Student: A proline in a surface loop stands out at this site, with binder side chains gathered around it. The target is a response regulator from Thiohalocapsa, possibly a single domain of it, and the binder is a 75-residue minibinder.

Target: MTEEQPVVLIADDSITNLHVLNNILRPHYHVKATRSGLRAVEIAVRDQPKAVLLDVMMPDLDGPDVCRRIKSQPGLEHTPVLFVTGSADDKVTTLCRAAGGAAVLTKPVDPKRLLAAVADLIATAAVADSTPGG

Starting binder: PPPSAANRLSFREKMQVIRDFFDYVRKFFRRKAAAGGLGEALDDARIFMRIFRSFARDLLNNVPFLTDGDADADQ

The two are predicted to dock like this:
Amino acid sequence: MTEEQPVVLIADDSITNLHVLNNILRPHYHVKATRSGLRAVEIAVRDQPKAVLLDVMMPDLDGPDVCRRIKSQPGLEHTPVLFVTGSADDKVTTLCRAAGGAAVLTKPVDPKRLLAAVADLIATAAVADSTPGG
Amino acid sequence: PPPSAANRLSFREKMQVIRDFFDYVRKFFRRKAAAGGLGEALDDARIFMRIFRSFARDLLNNVPFLTDGDADADQ
């Protein structure tokens, strides 16, 4: 029996941010990383991550659009998306929530808070998937 | 051949990544100080020193995880 860590996808056009996030997450998760919003959608369809962490501003496809596209895919509509952004003013937060984001964190992230947020989102999504509607 | 050369960083890109990391750390401690939390600064510094050591190693070796997720790193 092979134990498999949950897949977490991170998308951020900053190599520094990807390295920081990966180093916080990789003891607990199998991390997939990309600098491209369009590639993030492709990876999400292929690898079915348990959580997706998105930067808001990416040059090819911004984070809210990535979130909408991921959640429109069969089997991914309940996939929790956590936005990690340099600025979390009210406009950014509103855009992220309107796109279906479950949470918004500001950079620089606290490693313990990031781990707790990701674990909570994955656990909450697992309960939602196992509870039939109606 | 699997991962393309497009995932390799130029020297200039590596220097920018290093500068961005120190700016990240500086912003973290500035925000922590503004919130009155400098009592935890040694623990936070230890965490970032661990991250920095791993980060610098990954950067110098052109870490494959920055490929667009096509490589199977688990196996």

How do they fit together?

Tutor: The structures are computed, and every effect on binding is a judgment drawn from a predicted interface, not a measurement. That proline is target P108. The binder's second helix runs from target I15, T16 and V20 to the proline's loop, its third helix meets target H19, N23, R26 and P111, and its tail reaches toward the strand carrying target A33. Each trial makes substitutions in the best binder so far, the baseline, and is compared with it.

Student: What does I47V do in the third helix?

Tutor: Predicted binding is about the same, so the baseline stays. Valine rests against target P111 as isoleucine does, which suggests that the extra carbon adds little here.

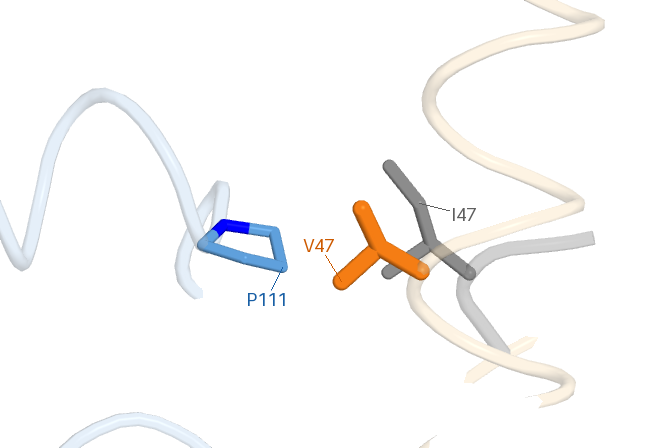
I47V beside target P111, with the old side chain in gray, the new one in orange and the target in blue. Dashes in these pictures mark polar contacts in a single prediction; the description keeps to bonds found in a majority of the models.

Student: And D43E in the third helix, with D74L in the tail?

Tutor: Predicted binding is stronger, and both enter the baseline. Binder D43 has no stable contact, whereas E43 forms a salt bridge with target K112, plausibly because glutamate reaches farther. Position 74 trades packing on target H30 for a glancing touch on target L18 and A33. The salt bridge is the likelier explanation, but the trial doesn't separate the substitutions.

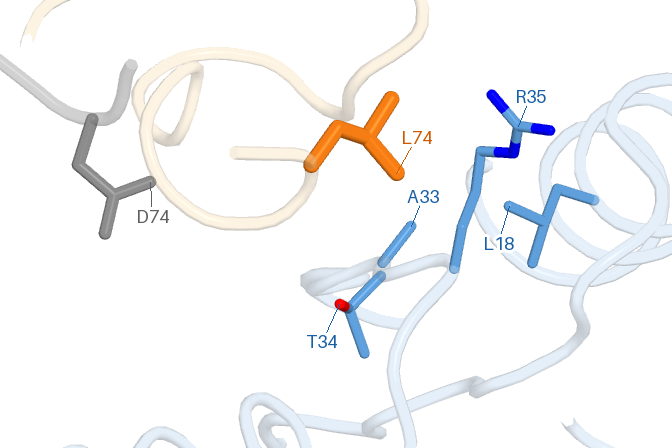
D74L near target L18, A33, T34 and R35, with the old binder laid onto the new pose.

Student: What about F55S and L59Q, both in the third helix?

Tutor: The pair is predicted to diminish binding sharply. Serine still touches target H19, and glutamine hydrogen bonds to that histidine where leucine has no lasting contact. Binder V17, however, loses its packing on target T16. A new polar contact may be poor compensation for removing so much hydrophobic surface.

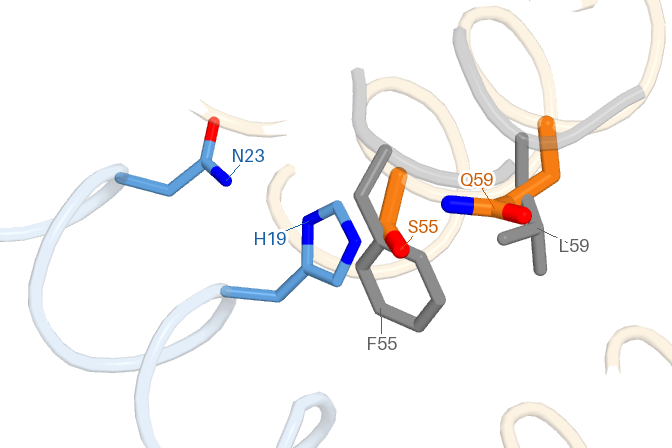
F55S and L59Q with target H19 and N23.

Student: Suppose L59Q comes with Y24L, in the second helix?

Tutor: That variant is a poorer predicted binder. Tyrosine lies against target V20 and P108 and hydrogen bonds to the backbone of target V109. Leucine, shorter and lacking a hydroxyl, keeps only the proline contact. Binder F28 also loses target V109 and P111, while Q59 merely grazes target H19.

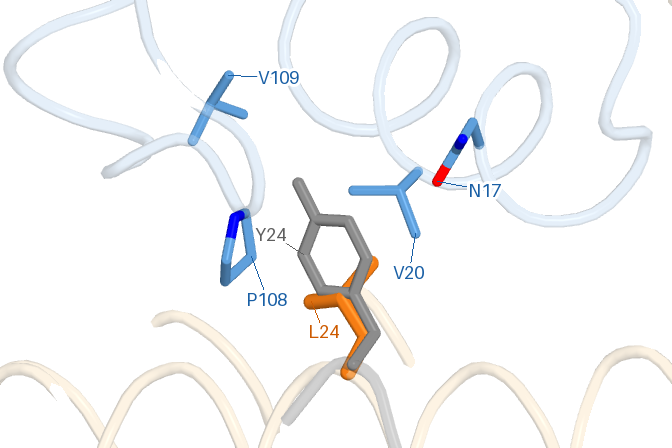
Y24L among target N17, V20, P108 and V109.

Student: How does Y24P fare alongside F48R in the third helix?

Tutor: Predicted binding is far weaker. The variant can't be placed reliably, so its contacts are unknown. Proline removes the tyrosine's ring and may distort the helix, while arginine puts a charge where phenylalanine meets target P111. Either could be responsible.

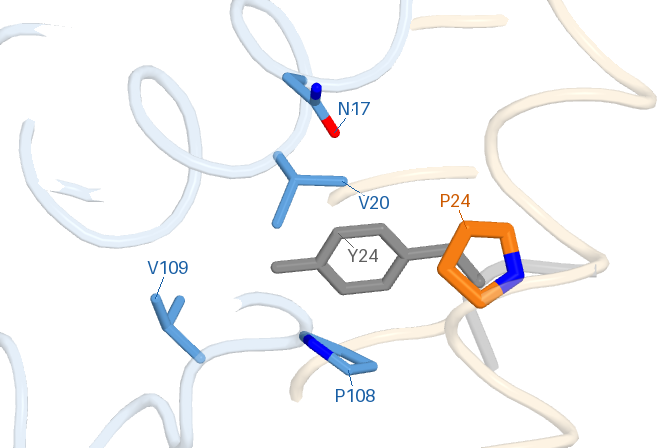
Y24P laid onto the earlier design's pose, near target N17, V20, P108 and V109.

Student: What happens with D58I in the third helix and F65N in the tail?

Tutor: The design is predicted to bind more weakly. Position 58 goes from brushing target R26 to leaning on target H19, and asparagine gives up the phenylalanine's contacts with target L18 and H19. The pose shifts, with binder F55 gaining target T16 as V17 loses it. I infer that the tail benefits from a hydrophobic anchor at 65, though the lost charge at 58 could matter too.

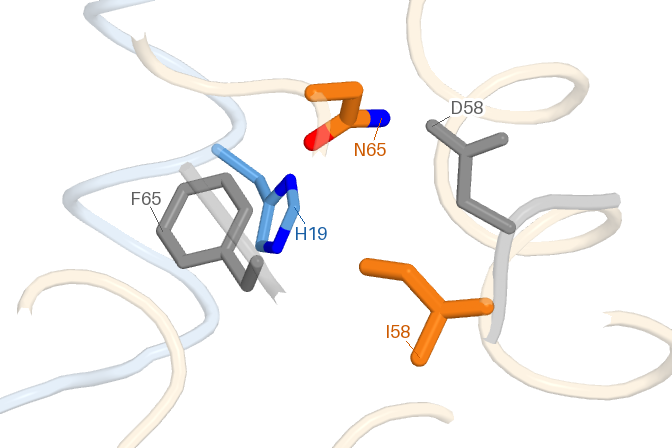
F65N and D58I around target H19, with the old binder laid onto the new pose.

Student: And F21Q alone, in the second helix?

Tutor: This single substitution is predicted to diminish binding greatly. Phenylalanine covers target V20, and with glutamine no dependable pose emerges. A polar amide is probably a poor replacement for a ring against that nonpolar surface.

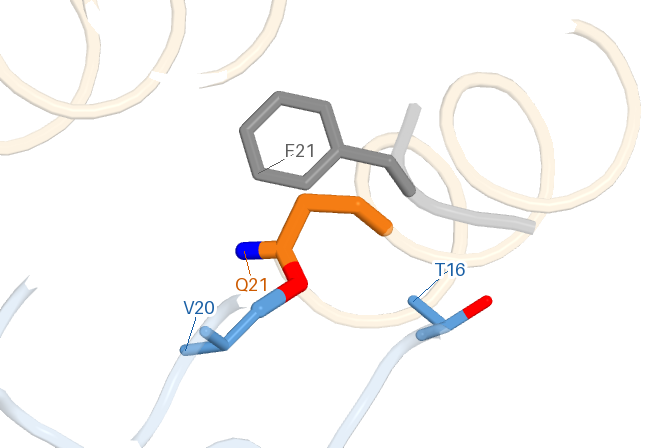
F21Q with target T16 and V20.

Student: What comes of F55W with L74F?

Tutor: Predicted binding is weaker. Tryptophan stays against target H19 and adds a hydrogen bond to it, and binder D58 gains a salt bridge with target R26. Position 74 loses only its light touch on target L18 and A33. These contacts don't readily explain the decline.

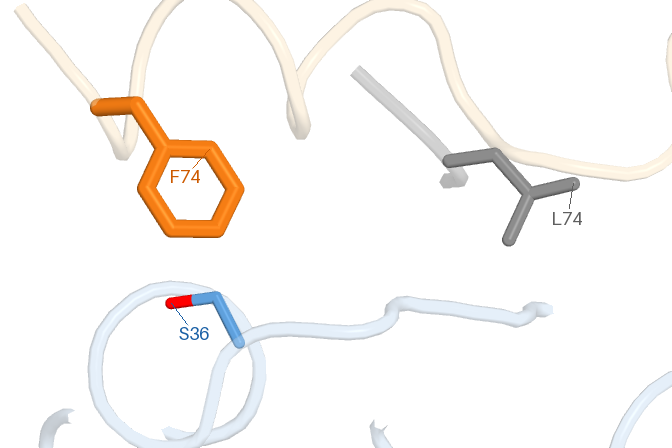
L74F near target S36, with the old binder laid onto the new pose.

Student: How about F55Y, with A73I in the tail?

Tutor: This is a much poorer predicted binder. Tyrosine still meets target H19, position 73 loses a faint contact with target K32, and binder A71 gains target I43 while V17 loses its packing on target T16. The added hydroxyl may be hard to accommodate, but the contacts leave the size of the drop unexplained.

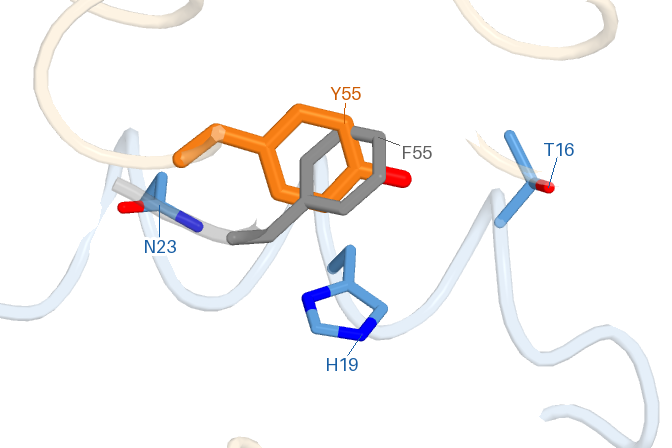
F55Y beside target T16, H19 and N23.

Student: What do V17T in the second helix and I51H in the third do?

Tutor: Together they make predicted binding much weaker. In the baseline, valine sits against target I15 and T16, and isoleucine against target N23. The variant has no trustworthy pose to compare. Both substitutions add polarity to the binding face, and this trial can't apportion the blame.

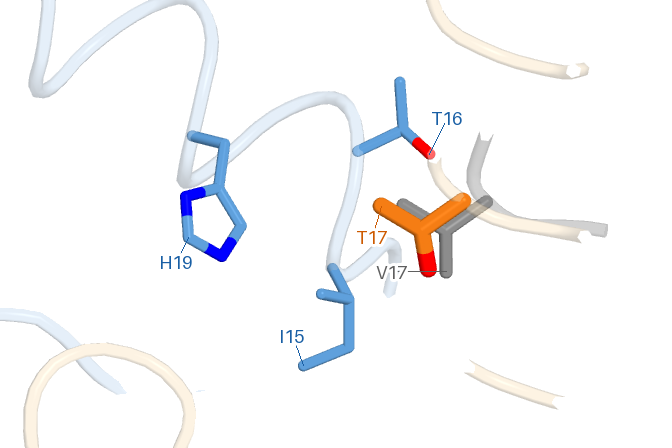
V17T with target I15, T16 and H19.

Student: And F48W by itself?

Tutor: It is predicted to boost binding, and it joins the baseline. Phenylalanine contacts target P111, whereas tryptophan reaches target V20 as well, so the larger ring seems to fill the space between them better. Elsewhere, binder I47 gains contact with target K112, and D58 forms a salt bridge with target R26.

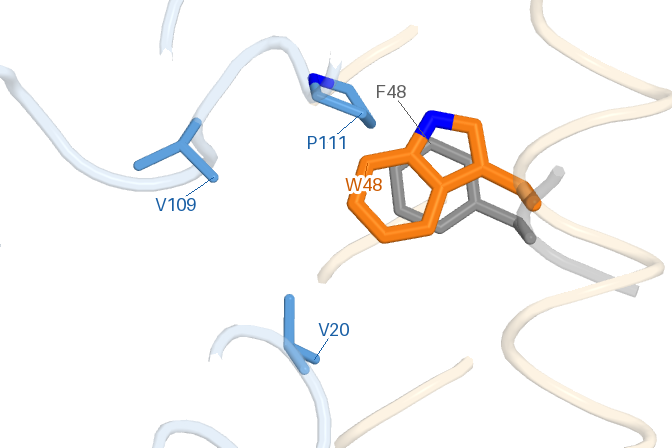
F48W among target V20, V109 and P111.

Student: What if V17T is paired with L74F?

Tutor: Predicted binding is essentially unchanged, and neither is kept. Threonine loses target I15 but preserves the packing and backbone hydrogen bond with target T16. Phenylalanine finds target R35, where this baseline's leucine has no settled partner. Threonine's valine-like shape appears tolerable, which points toward I51H in the earlier pair, although the baselines differ.

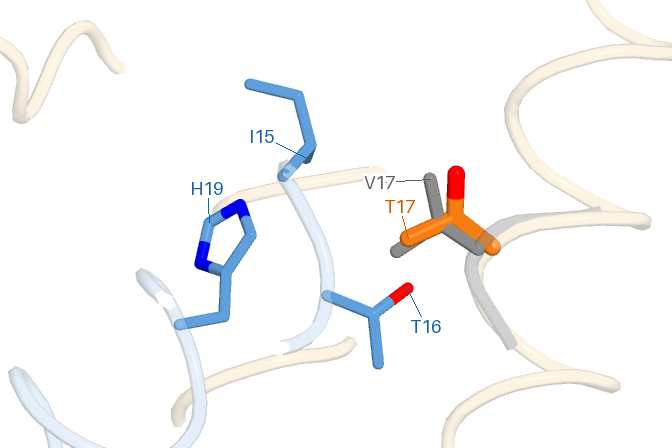
V17T next to target I15, T16 and H19.

Student: What about F55I and F65I together?

Tutor: The variant is predicted to bind more tightly and becomes the baseline. Position 55 keeps target H19 and adds target V20 and N23. Position 65 keeps target L18, H19 and N22, exchanging target A33 for I15. Binder D20 gains a hydrogen bond to target T16 and D68 a salt bridge with target R46, while L66 takes over from V17 against target I15. Branched aliphatic side chains may fit around this target helix better than flat rings, but neither substitution earns the credit alone.

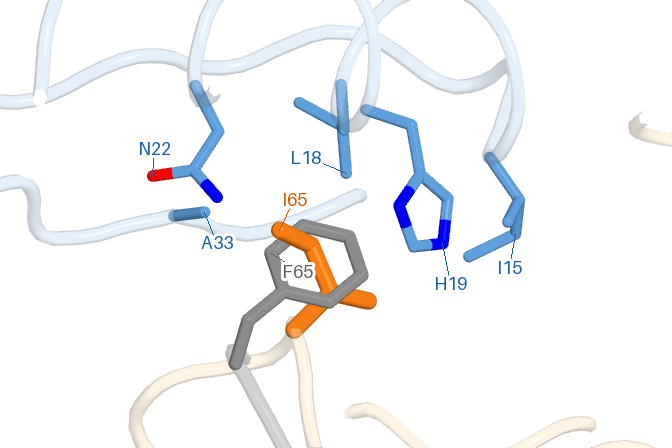
F65I with target I15, L18, H19, N22 and A33.

Student: What does K27E do in the second helix?

Tutor: It leaves predicted binding about level, so the baseline keeps lysine. Both side chains lie against target P108, suggesting that the contact depends on their carbon stems more than their charge. Binder L66 loses target I15 at no evident cost.

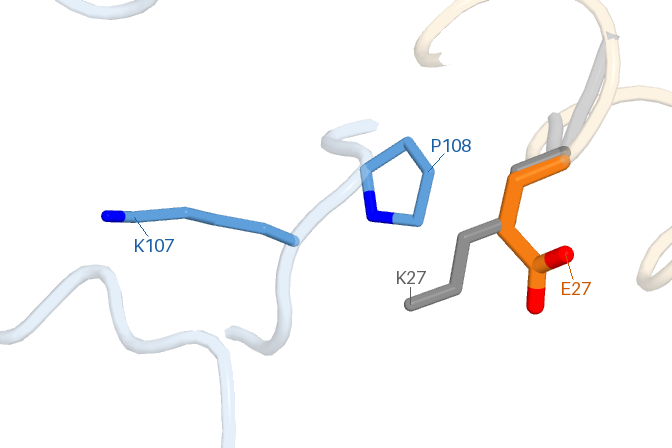
K27E beside target K107 and P108.

Student: And F28N in that helix, with A71E in the tail?

Tutor: These are predicted to diminish binding. Phenylalanine spreads over target P108, V109 and D110. Asparagine packs against just the proline, though it hydrogen bonds to the backbone of target V109. Position 71 loses a marginal contact with target R39, and binder E40 loses its salt bridge with target K112. Reduced coverage of the target loop is a plausible cause.

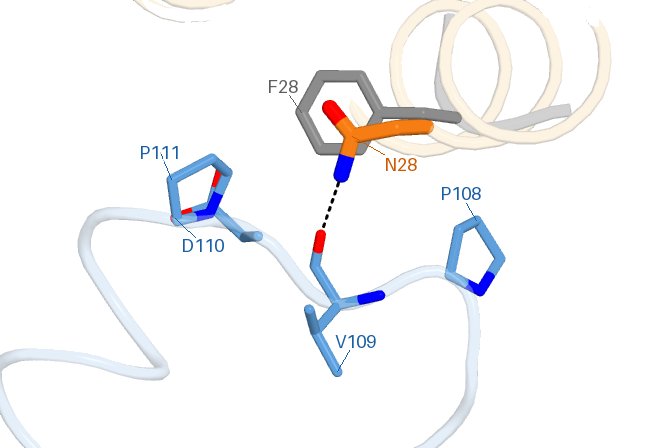
F28N with target P108, V109, D110 and P111.

Student: How does W48A turn out with D72N in the tail?

Tutor: That design is predicted to bind far more weakly. Alanine reaches neither target V20 nor P111, and asparagine loses the aspartate's hydrogen bond and packing with target T34. Binder T67 and D68 also let go of target K32 and R46, respectively. An empty space at 48 would fit the F48W result, but the loosened tail may contribute.

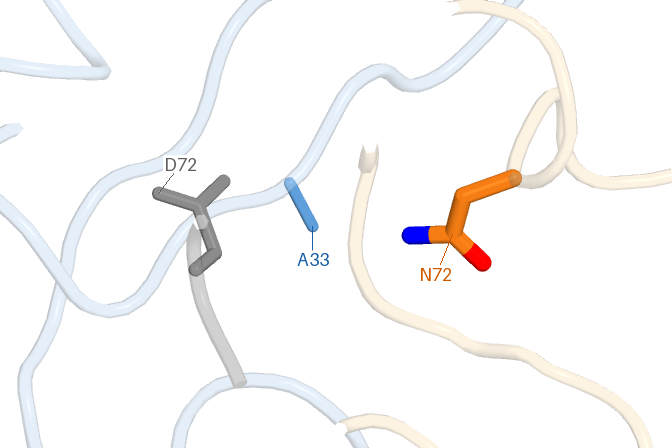
D72N near target A33, with the old binder laid onto the new pose.

Student: What about I55R with D72L?

Tutor: Predicted binding is much weaker. Arginine touches and hydrogen bonds to target H19 but gives up target V20 and N23, and leucine loses the hold on target T34. A long, charged side chain probably suits the space at 55 poorly, though the substitution at 72 could share the blame.

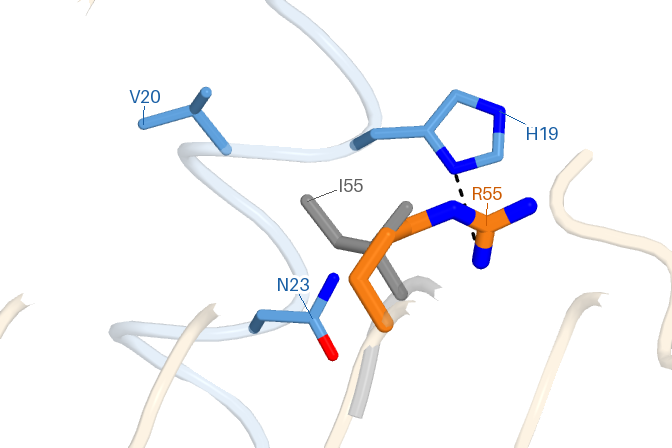
I55R among target H19, V20 and N23.

Student: And S54N, in the third helix?

Tutor: There is little change in predicted binding, and the baseline stands. Serine rests on target N23, while asparagine only skims target N23 and R26, and binder I51 loses target P111. The position appears to accept either small polar residue.

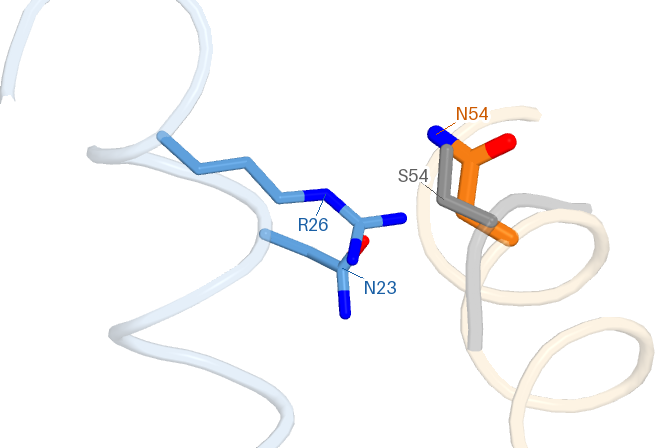
S54N with target N23 and R26.

Student: Which design comes out best overall?

Tutor: The one carrying D43E, F48W, F55I, F65I and D74L. It is a far better predicted binder than the start, and its interface is modelled with confidence.

Its sequence: PPPSAANRLSFREKMQVIRDFFDYVRKFFRRKAAAGGLGEALEDARIWMRIFRSIARDLLNNVPILTDGDADALQ

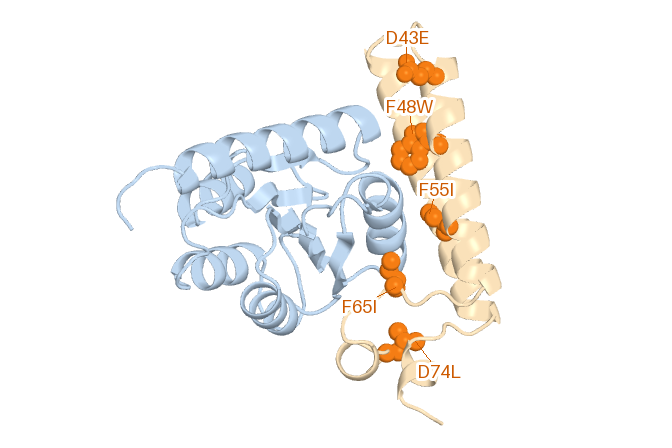
The whole final complex, with the target in pale blue, the binder in pale orange and side chains that differ from the start as orange spheres.

Student: So what does this target want from a binder?

Tutor: The predictions favor aromatic side chains over target V20 and the stretch from target P108 to P111. Single substitutions support phenylalanine at binder position 21 and tryptophan at 48. Paired ones suggest tyrosine at 24, where it also bonds to the target backbone, and phenylalanine at 28. Around target H19, the favored combination is isoleucine at both 55 and 65.

At the edges, the best design sets acidic residues against basic ones: binder E40 and E43 with target K112, D58 with target R26, and D68 with target R46. Its tail also hydrogen bonds through T67 to target A33 and through D72 to target T34, though no trial isolates these contacts. Binder positions 17, 27, 47 and 54 show some latitude.

The predictions argue against shrinking the central hydrophobic side chains to alanine or serine, making them polar or charged, or putting proline in the second helix. An added hydrogen bond is no guarantee either, since several variants gain one and are still poorer predicted binders.